The target is HigA, the bacterial antitoxin to HigB. Its site is a patch of helices and adjoining loops, and the binder is an antibody Fv. All structures and outcomes here are computed predictions, not laboratory measurements.

Target sequence: MHMHNPAHPGEILAGWLADLGTSITAFAAHIGLSRVLVSRILHAKAGITADTDLRLSDALGTTPGYWLRIQGQYDLWQASQNDRPVIERLAA

Starting binder: VH: QVQLVQSGAEVKKPGSSVKVSCKASGGKNAFYLFSWVRQAPGQGLEWMGGIDRVFGEINYAQKFQGRVTITADESTSTAYMELSSLRSEDTAVYYCARDLLGYLAFLAVVWGQGTTVTVSS VL: QSVLTQPPSVSEAPRQRVTISCSGSSSNIGSLGVNWYQQLPGKAPKLLIYYNDKRLSGVSDRFSGSKSGTSASLAISGLQSEDEADYYCAASEGPWKGVVFGGGTQLTVL

Computed backbone of the complex, before any changes:
Amino acid sequence: MHMHNPAHPGEILAGWLADLGTSITAFAAHIGLSRVLVSRILHAKAGITADTDLRLSDALGTTPGYWLRIQGQYDLWQASQNDRPVIERLAA
Amino acid sequence: QVQLVQSGAEVKKPGSSVKVSCKASGGKNAFYLFSWVRQAPGQGLEWMGGIDRVFGEINYAQKFQGRVTITADESTSTAYMELSSLRSEDTAVYYCARDLLGYLAFLAVVWGQGTTVTVSS
Amino acid sequence: QSVLTQPPSVSEAPRQRVTISCSGSSSNIGSLGVNWYQQLPGKAPKLLIYYNDKRLSGVSDRFSGSKSGTSASLAISGLQSEDEADYYCAASEGPWKGVVFGGGTQLTVL
């Protein structure tokens, strides 16, 4: 029931790359993204887009949308930590 | 650098249950995905199921559906597998594994040492 | 009947090359590919090859993997006595179906 502060998808991906023994440079080249963008993702400075998710799907064997789902859970939790306006349920 | 340490050997009677633990240490994020695999004496490997802690999703192999329960305790970095209604054919070594893909594919990069469970009358 | 079919055993002389096959279907090997595990006697399994042909860091380049359609192969060149082990292929059956192993192949180095 409690949503913990979910990990940024880049933190999870960094763990995977470390376990696989793949450098940032080699991985970025393999998926056709700049090393800078991949580094920003791994350090939680950039999110995973749909294009990136599809590249990760090809490279790592994840189902398309896997990383986007992680990104979405992270973003939802971040937004929930802000003050929220009251919005009434729309009456039918 | 992740290490997985499993609970000790168990001797059980038919009809009882066993709960095997697997504690992860030595790494951040070590606990996101775990799988359980067993191996009967002289037999091959058999995937039992796994947990995706990021989404709170659990997937069981069809053969074990209804008898196996996989849980995890985030505070202690420990995963559990409980197998109920034990039979002699459940005698096996039970392994936990850090699994990067879980039910998407079995990509187990770190394995526990194994827990021997013997079911005998 | 195993979803992934491996020969039960293979043998070959030292310093020779051996291949171990794994036959599956479009829904497993054909979709998400195959991983290969080595299990030395009395030890836990160890990942060698992932995503068909990629070696895990620290695995000797004597080990190589390949996939063609719904079949996969693990090749071991320069056979050594320490390569005697059981070898398992593994693949997903789909997101809701879980993971399956091949029946395993016992390698003997004569």
């Amino acid at each position: 029931m409690h949503m913990h502060n979910p990990a940024h998808p880049g933190e999870i991906l960094a763990g995977w790359l470390a376990d696989l023994g793949t450098s940032i440079t080699a991985f970025a080249a393999h998926i056709g993204l700049s090393r800078v963008l991949v580094s920003r993702i791994l350090h939680a400075k950039a999110g995973i887009t749909a294009d990136t998710d599809l590249r990760l799907s090809d490279a790592l064997g994840t189902t398309p949308g896997y990383w986007l789902r992680i990104q979405g859970q992270y973003d939802l939790w971040q937004a929930s930590q802000n003050d929220r306006p009251v919005i009434e349920r729309l009456a039918a | 650098q992740v290490q997985l340490v499993q609970s000790g050997a168990e001797v059980k009677k038919p009809g009882s249950s066993v709960k095997v633990s697997c504690k992860a240490s030595g790494g951040k994020n070590a606990f996101y995905l775990f799988s359980w695999v067993r191996q009967a004496p002289g037999q091959g490997l058999e995937w039992m199921g796994g947990i995706d802690r990021v989404f709170g999703e659990i997937n069981y192999a069809q053969k074990f559906q209804g008898r196996v329960t996989i849980t995890a305790d985030e505070s202690t970095s420990t995963a559990y597998m409980e197998l109920s209604s034990l039979r002699s054919e459940d005698t096996a070594v039970y392994y936990c594994a850090r699994d990067l893909l879980g039910y998407l594919a079995f990509l187990a990069v770190v394995w526990g040492q194994g827990t021997t469970v013997t079911v005998s009358s | 009947q195993s979803v992934l079919t491996q020969p039960p055993s293979v043998s070959e002389a030292p310093r020779q090359r051996v291949t171990i096959s794994c036959s599956g279907s479009s829904s497993n090997i054909g979709s998400l590919g195959v991983n290969w595990y080595q299990q030395l006697p009395g030890k836990a399994p160890k990942l060698l090859i992932y995503y068909n042909d990629k070696r895990l860091s620290g695995v000797s380049d004597r080990f190589s993997g390949s996939k063609s359609g719904t079949s996969a192969s693990l090749a071991i060149s320069g056979l050594q006595s320490e390569d005697e082990a059981d070898y398992y292929c593994a693949a997903s059956e789909g997101p809701w179906k879980g993971v399956v192993f091949g029946g395993g192949t016992q390698l003997t180095v004569l």

Residues are numbered sequentially along each chain. Each mutant is built from and compared with the reference, the best design so far, which is initially the starting binder.

## Heavy-chain L100H

Heavy-chain L100, in CDR-H3, rests against the target's W16 and L20. Does L100H favour binding or disfavour it?

It favours predicted binding, and the mutant becomes the reference. Histidine contacts the target's G15, W16 and D19, hydrogen-bonding to the last two, while heavy-chain Y32 and R98 gain hydrogen bonds to target E11 and the G15 backbone, respectively. A ring that both packs and hydrogen-bonds probably suits this partly polar spot.

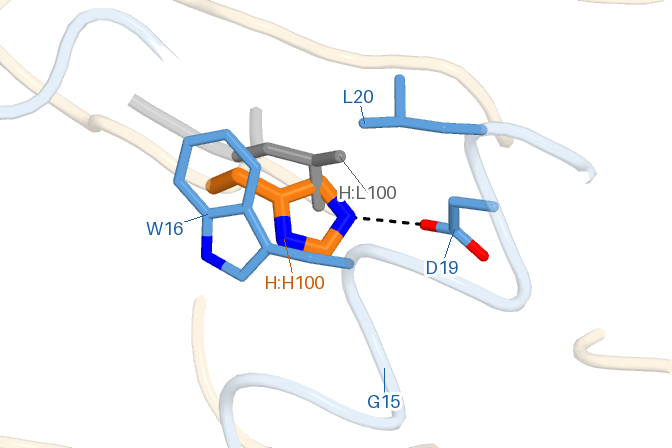
Heavy-chain L100H beside target G15, W16, D19 and L20, with the old side chain gray, the new one orange and target residues blue. The close-ups each come from a single predicted structure, whose polar contacts are dashed; the description keeps to bonds found in a majority of the models.

## Heavy-chain F55L and H100L

Heavy-chain F55, in CDR-H2, lies against the target's Y66, R69, I70 and Q73, and H100 bonds to its W16 and D19. Do F55L and H100L make a better or a worse binder?

A worse one, by prediction. L55 no longer reaches target Q73, and L100 gives up the histidine's hydrogen bonds. Undoing the earlier gain could account for the decline, so the cost of F55L itself is unknown.

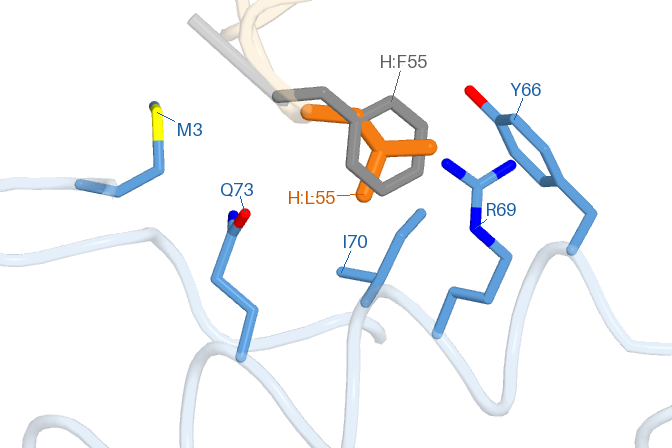
Heavy-chain F55L with target M3, Y66, R69, I70 and Q73.

## Heavy-chain L107V and V109A, light-chain Y51R

In CDR-H3, heavy-chain L107 touches target W16 and V109 touches target D19; light-chain Y51, in CDR-L2, touches target G61. Would L107V, V109A and Y51R be expected to raise or lower binding?

Lower it, most likely. V107 leaves W16 and only grazes target L20, R51 skims target L60 and G61, and A109 stays on D19. Looser packing is a plausible cause, though no single change can be blamed.

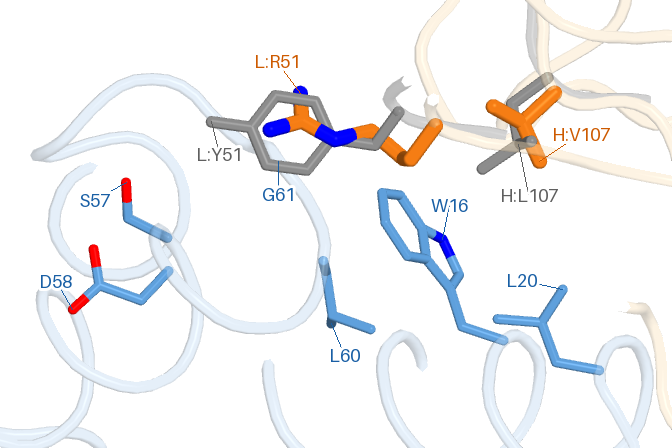
Light-chain Y51R and heavy-chain L107V near target W16, L20, L60 and G61.

## Heavy-chain F31H and A105G

Neither heavy-chain F31, in CDR-H1, nor A105, in CDR-H3, has a lasting target contact. In which direction do F31H and A105G push binding?

Upward in the model, and both are carried into the new reference. The replacements also lack lasting contacts, so the interface does not explain the gain. An effect on loop shape is possible.

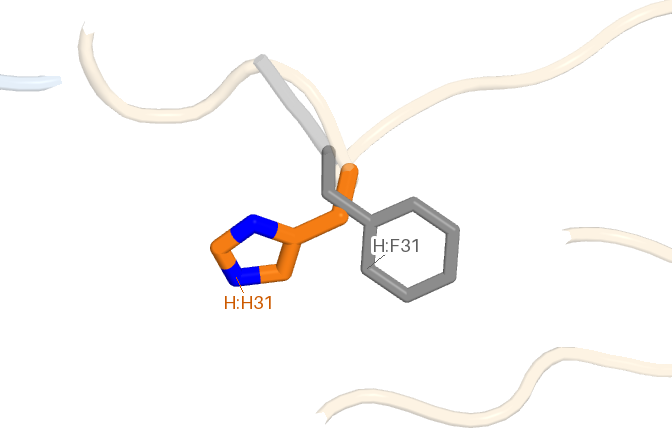
Heavy-chain F31H, with no target residue close enough to draw.

## Heavy-chain R53L, L101G and G102T

Heavy-chain R53, in CDR-H2, brushes target M3. In CDR-H3, L101 sits against target W16 and G102 makes no stable contact. What happens to affinity with R53L, L101G and G102T?

Predicted affinity falls. L53 still brushes M3, while G101 and T102 find no lasting partner. Heavy-chain N29 and light-chain S57 lose hydrogen bonds to the target's backbone. The binder may sit differently, but the changes cannot be judged separately.

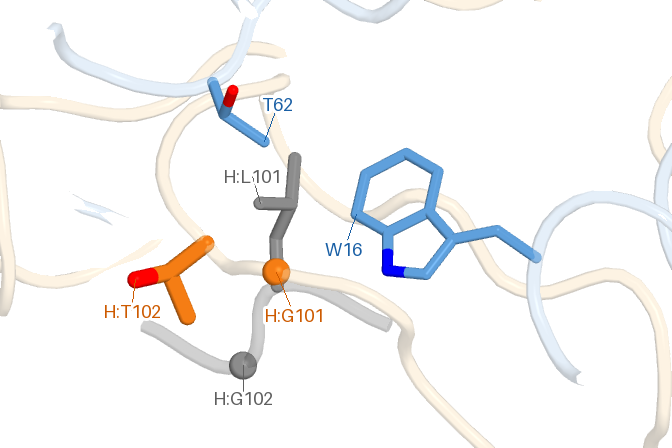
Heavy-chain L101G and G102T with target W16 and T62.

## Heavy-chain N29F, G56K and L101G

Heavy-chain N29, in CDR-H1, hydrogen-bonds to the backbone of target E11; G56, in CDR-H2, grazes target M3; and L101 contacts target W16. Do N29F, G56K and L101G favour binding or disfavour it?

They favour it in the prediction, and all enter the reference. F29 lets go of E11, K56 still grazes M3, and G101 just reaches target W16 and Y66. The pose shifts: heavy-chain H31 settles against target A7, E11 and I12, while heavy-chain Y32 leaves A7 and I12, and V54 leaves I12. The new seating may explain the gain. L101G appears in the previous mutant too, so its context evidently matters.

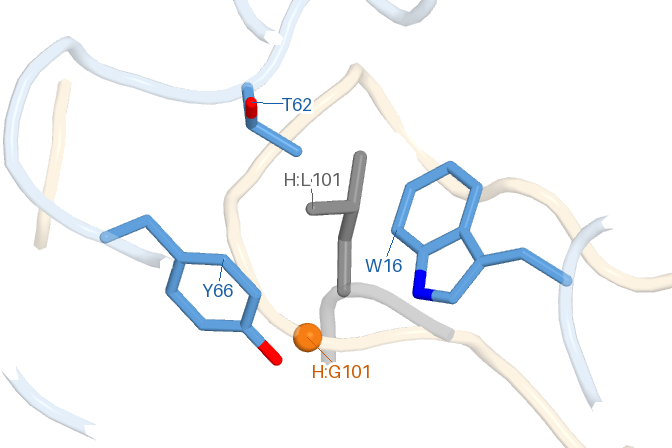
Heavy-chain L101G with target W16, T62 and Y66.

## Heavy-chain D52I

Heavy-chain D52, in CDR-H2, has no steady target contact in this reference. Does D52I make a better or a worse binder?

A much worse one, the model predicts. Isoleucine makes no steady contact either, but the backbone hydrogen bond between heavy-chain G102 and target T63 disappears. The small, charged aspartate may support the surrounding loops in a way a branched hydrocarbon cannot.

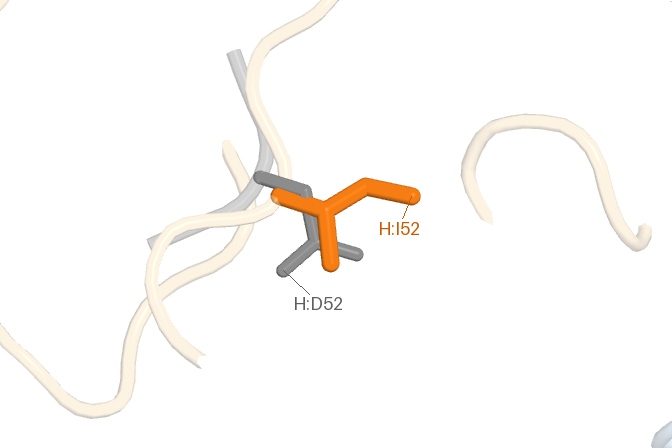
Heavy-chain D52I, with no target residue near enough to show.

## Heavy-chain F106E, light-chain K97G

Heavy-chain F106, in CDR-H3, and light-chain K97, in CDR-L3, both lack stable target contacts. Would F106E and K97G be expected to raise or lower binding?

Neither; it would likely stay about the same, and the reference stands. The new residues also stay clear, while heavy-chain L107 picks up target L20. Distance from the target may explain the tolerance.

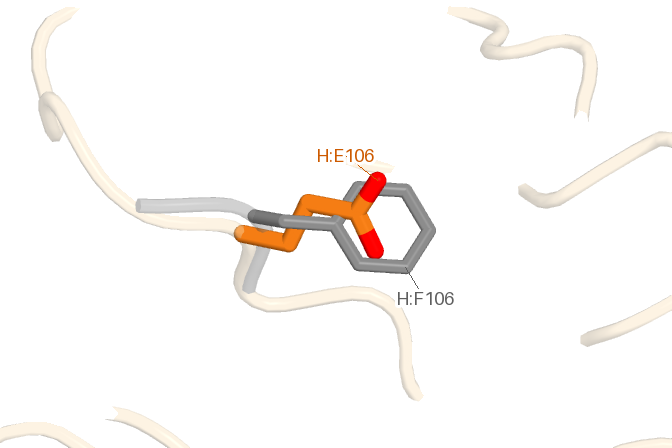
Heavy-chain F106E, with no target residue in drawing range.

## Heavy-chain V54H, light-chain K54A

Heavy-chain V54, in CDR-H2, leans on target I70, and its backbone hydrogen-bonds to target Q73. Light-chain K54, in CDR-L2, skims target A59. In which direction do V54H and K54A push binding?

Sharply downward, as computed. H54 contacts target M3, A7 and I70 but loses the Q73 bond, and A54 loses touch. The bond from heavy-chain G102 to target T63 also goes, despite new polar contacts with target E11. The larger ring may displace the binder, though K54A could contribute.

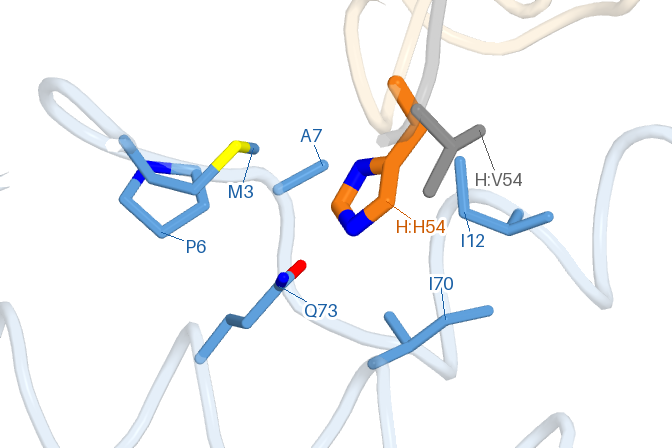
Heavy-chain V54H with target M3, P6, A7, I12, I70 and Q73.

## Heavy-chain G101S, light-chain Y50Q and Y51M

Heavy-chain G101 lightly touches target W16 and Y66. Light-chain Y50, in the framework, rests on target L20, and Y51 covers target L60 and G61. What happens to affinity with G101S, Y50Q and Y51M?

Modelled affinity falls. S101 hydrogen-bonds to Y66 and Q50 keeps L20, but M51 only brushes target A59 and L60. Light-chain L56 and S57 also lose target L20 and G21, respectively. Weaker light-chain packing may outweigh the new bonds.

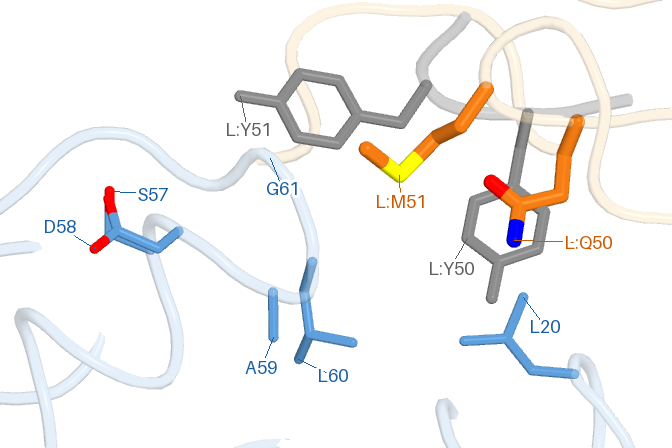
Light-chain Y51M and Y50Q near target L20, A59, L60 and G61.

## Heavy-chain D99V

Heavy-chain D99, in CDR-H3, holds no lasting target contact. Does D99V favour binding or disfavour it?

It disfavours predicted binding. Valine gains no contact, heavy-chain G102 loses its bond to target T63, and heavy-chain L104 leaves target G61. The aspartate probably helps shape this loop.

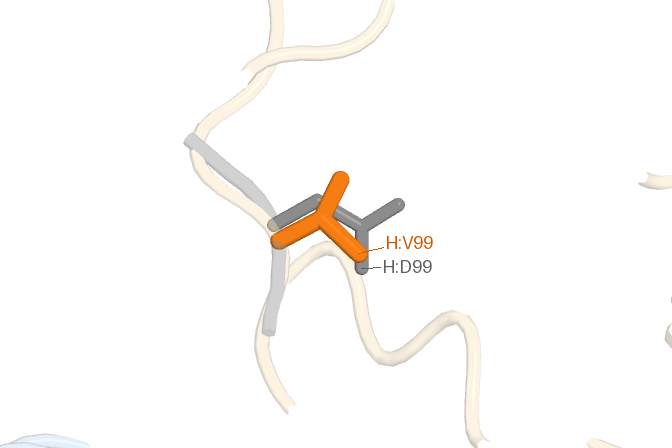
Heavy-chain D99V, with no target residue close enough to draw.

## Heavy-chain Y32L and F55N, light-chain S57V

Heavy-chain Y32, in CDR-H1, grazes target G15 and D19, and F55 spans target Y66, R69, I70 and Q73. Light-chain S57, in CDR-L2, meets target G21. Do Y32L, F55N and S57V make a better or a worse binder?

A far worse one, by prediction. The model cannot place this mutant reliably, so its contacts are unknown. Trading the broad F55 ring for a small polar amide is a suspect, but an unproven one.

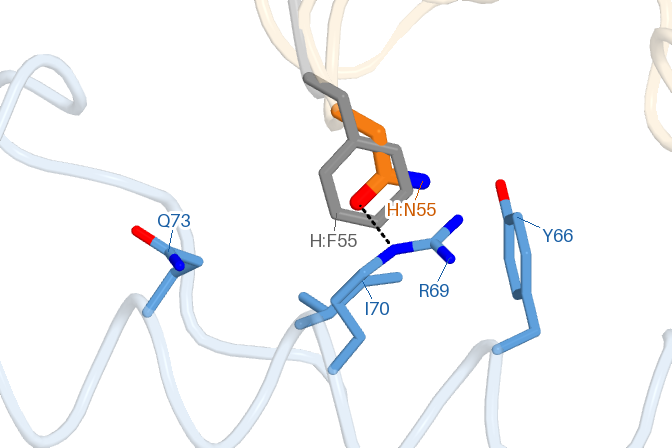
Heavy-chain F55N with target Y66, R69, I70 and Q73.

## Heavy-chain F55Y

Heavy-chain F55 nestles among target Y66, R69, I70 and Q73. Would F55Y be expected to raise or lower binding?

Lower it greatly, most likely. Tyrosine keeps Y66, R69 and I70 and hydrogen-bonds to the Y66 backbone, but loses Q73, as does the backbone of heavy-chain V54. Accommodating the hydroxyl may pull the loop out of position.

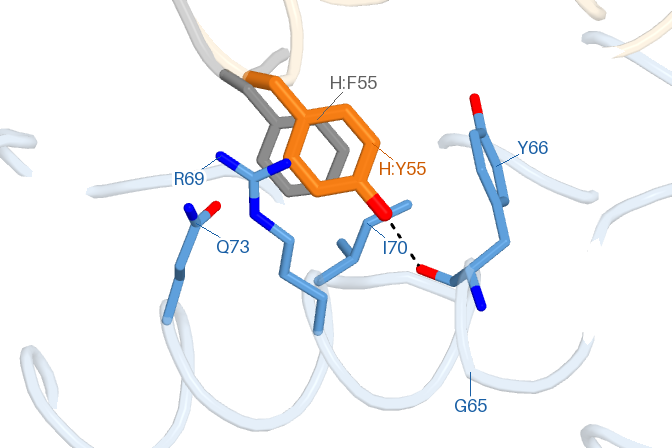
Heavy-chain F55Y with target G65, Y66, R69, I70 and Q73.

## Heavy-chain G101P and L104N, light-chain Y51D

Heavy-chain G101 skims target W16 and Y66, and L104, also in CDR-H3, contacts target W16, L60 and G61. Light-chain Y51 shares L60 and G61. In which direction do G101P, L104N and Y51D push binding?

Predicted binding stays roughly put, so the reference is kept. D51 loses contact, and N104 trades its packing for a hydrogen bond to target T63. P101 lies against Y66 with a backbone hydrogen bond, and heavy-chain Y103 reaches W16. Gains and losses may cancel.

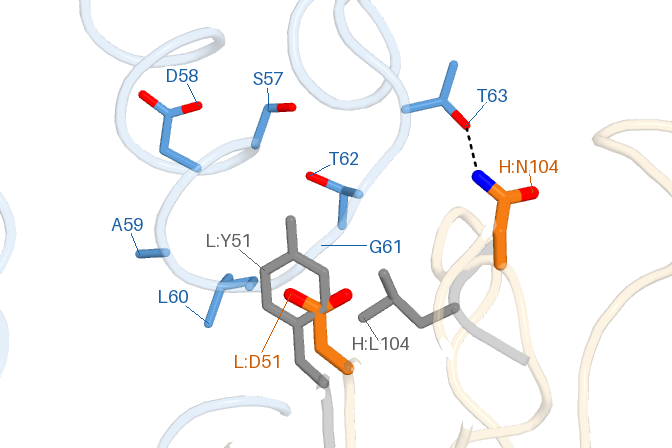
Heavy-chain L104N and light-chain Y51D near target L60, G61, T62 and T63.

## Heavy-chain H100K

Heavy-chain H100 rests on target W16 and hydrogen-bonds to both it and target D19. What happens to affinity when H100K is introduced?

Computed affinity falls steeply. Lysine touches both residues and forms a salt bridge with D19, but loses the W16 hydrogen bond. Since leucine also trails histidine here, the spot seems to need a compact polar ring more than charge or hydrophobic bulk.

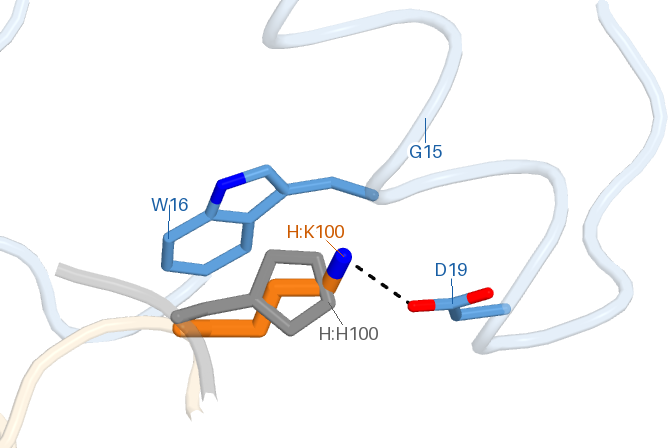
Heavy-chain H100K with target G15, W16 and D19.

## What HigA wants from a binder

The best design carries heavy-chain N29F, F31H, G56K, L100H, L101G and A105G. It is predicted to bind far better than the start, with a confidently modelled interface.

Final binder: VH: QVQLVQSGAEVKKPGSSVKVSCKASGGKFAHYLFSWVRQAPGQGLEWMGGIDRVFKEINYAQKFQGRVTITADESTSTAYMELSSLRSEDTAVYYCARDHGGYLGFLAVVWGQGTTVTVSS VL: QSVLTQPPSVSEAPRQRVTISCSGSSSNIGSLGVNWYQQLPGKAPKLLIYYNDKRLSGVSDRFSGSKSGTSASLAISGLQSEDEADYYCAASEGPWKGVVFGGGTQLTVL

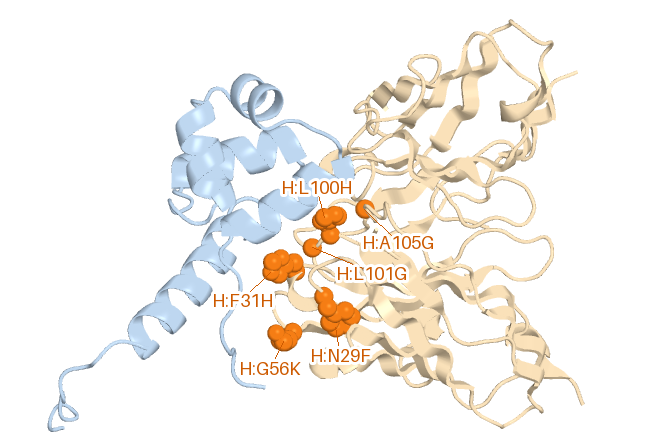
The whole final complex, with the target pale blue, the binder pale orange and side chains that differ from the start as orange spheres.

The predictions most clearly favour histidine at heavy-chain 100, bonding to target W16 and D19, and phenylalanine at heavy-chain 55, against target Y66, R69, I70 and Q73. Lysine at the first and tyrosine at the second both fare badly despite new polar contacts.

The favoured design also sets heavy-chain H31 against target A7, E11 and I12, and the compact V54 against target I70. Heavy-chain E57 and R98 form salt bridges with target R69 and D19, respectively, though neither is varied. Heavy-chain L104 and L107 and light-chain Y50, Y51 and L56 supply hydrophobic and aromatic packing across target W16, L20, L60 and G61; L104 and Y51 appear replaceable when other contacts compensate.

Finally, the predictions favour keeping the aspartates at heavy-chain 52 and 99, although neither steadily touches the target. Avoid branched hydrophobic replacements there, and be wary of changes that break the backbone bonds from heavy-chain G102 to target T63 or from heavy-chain V54 to target Q73.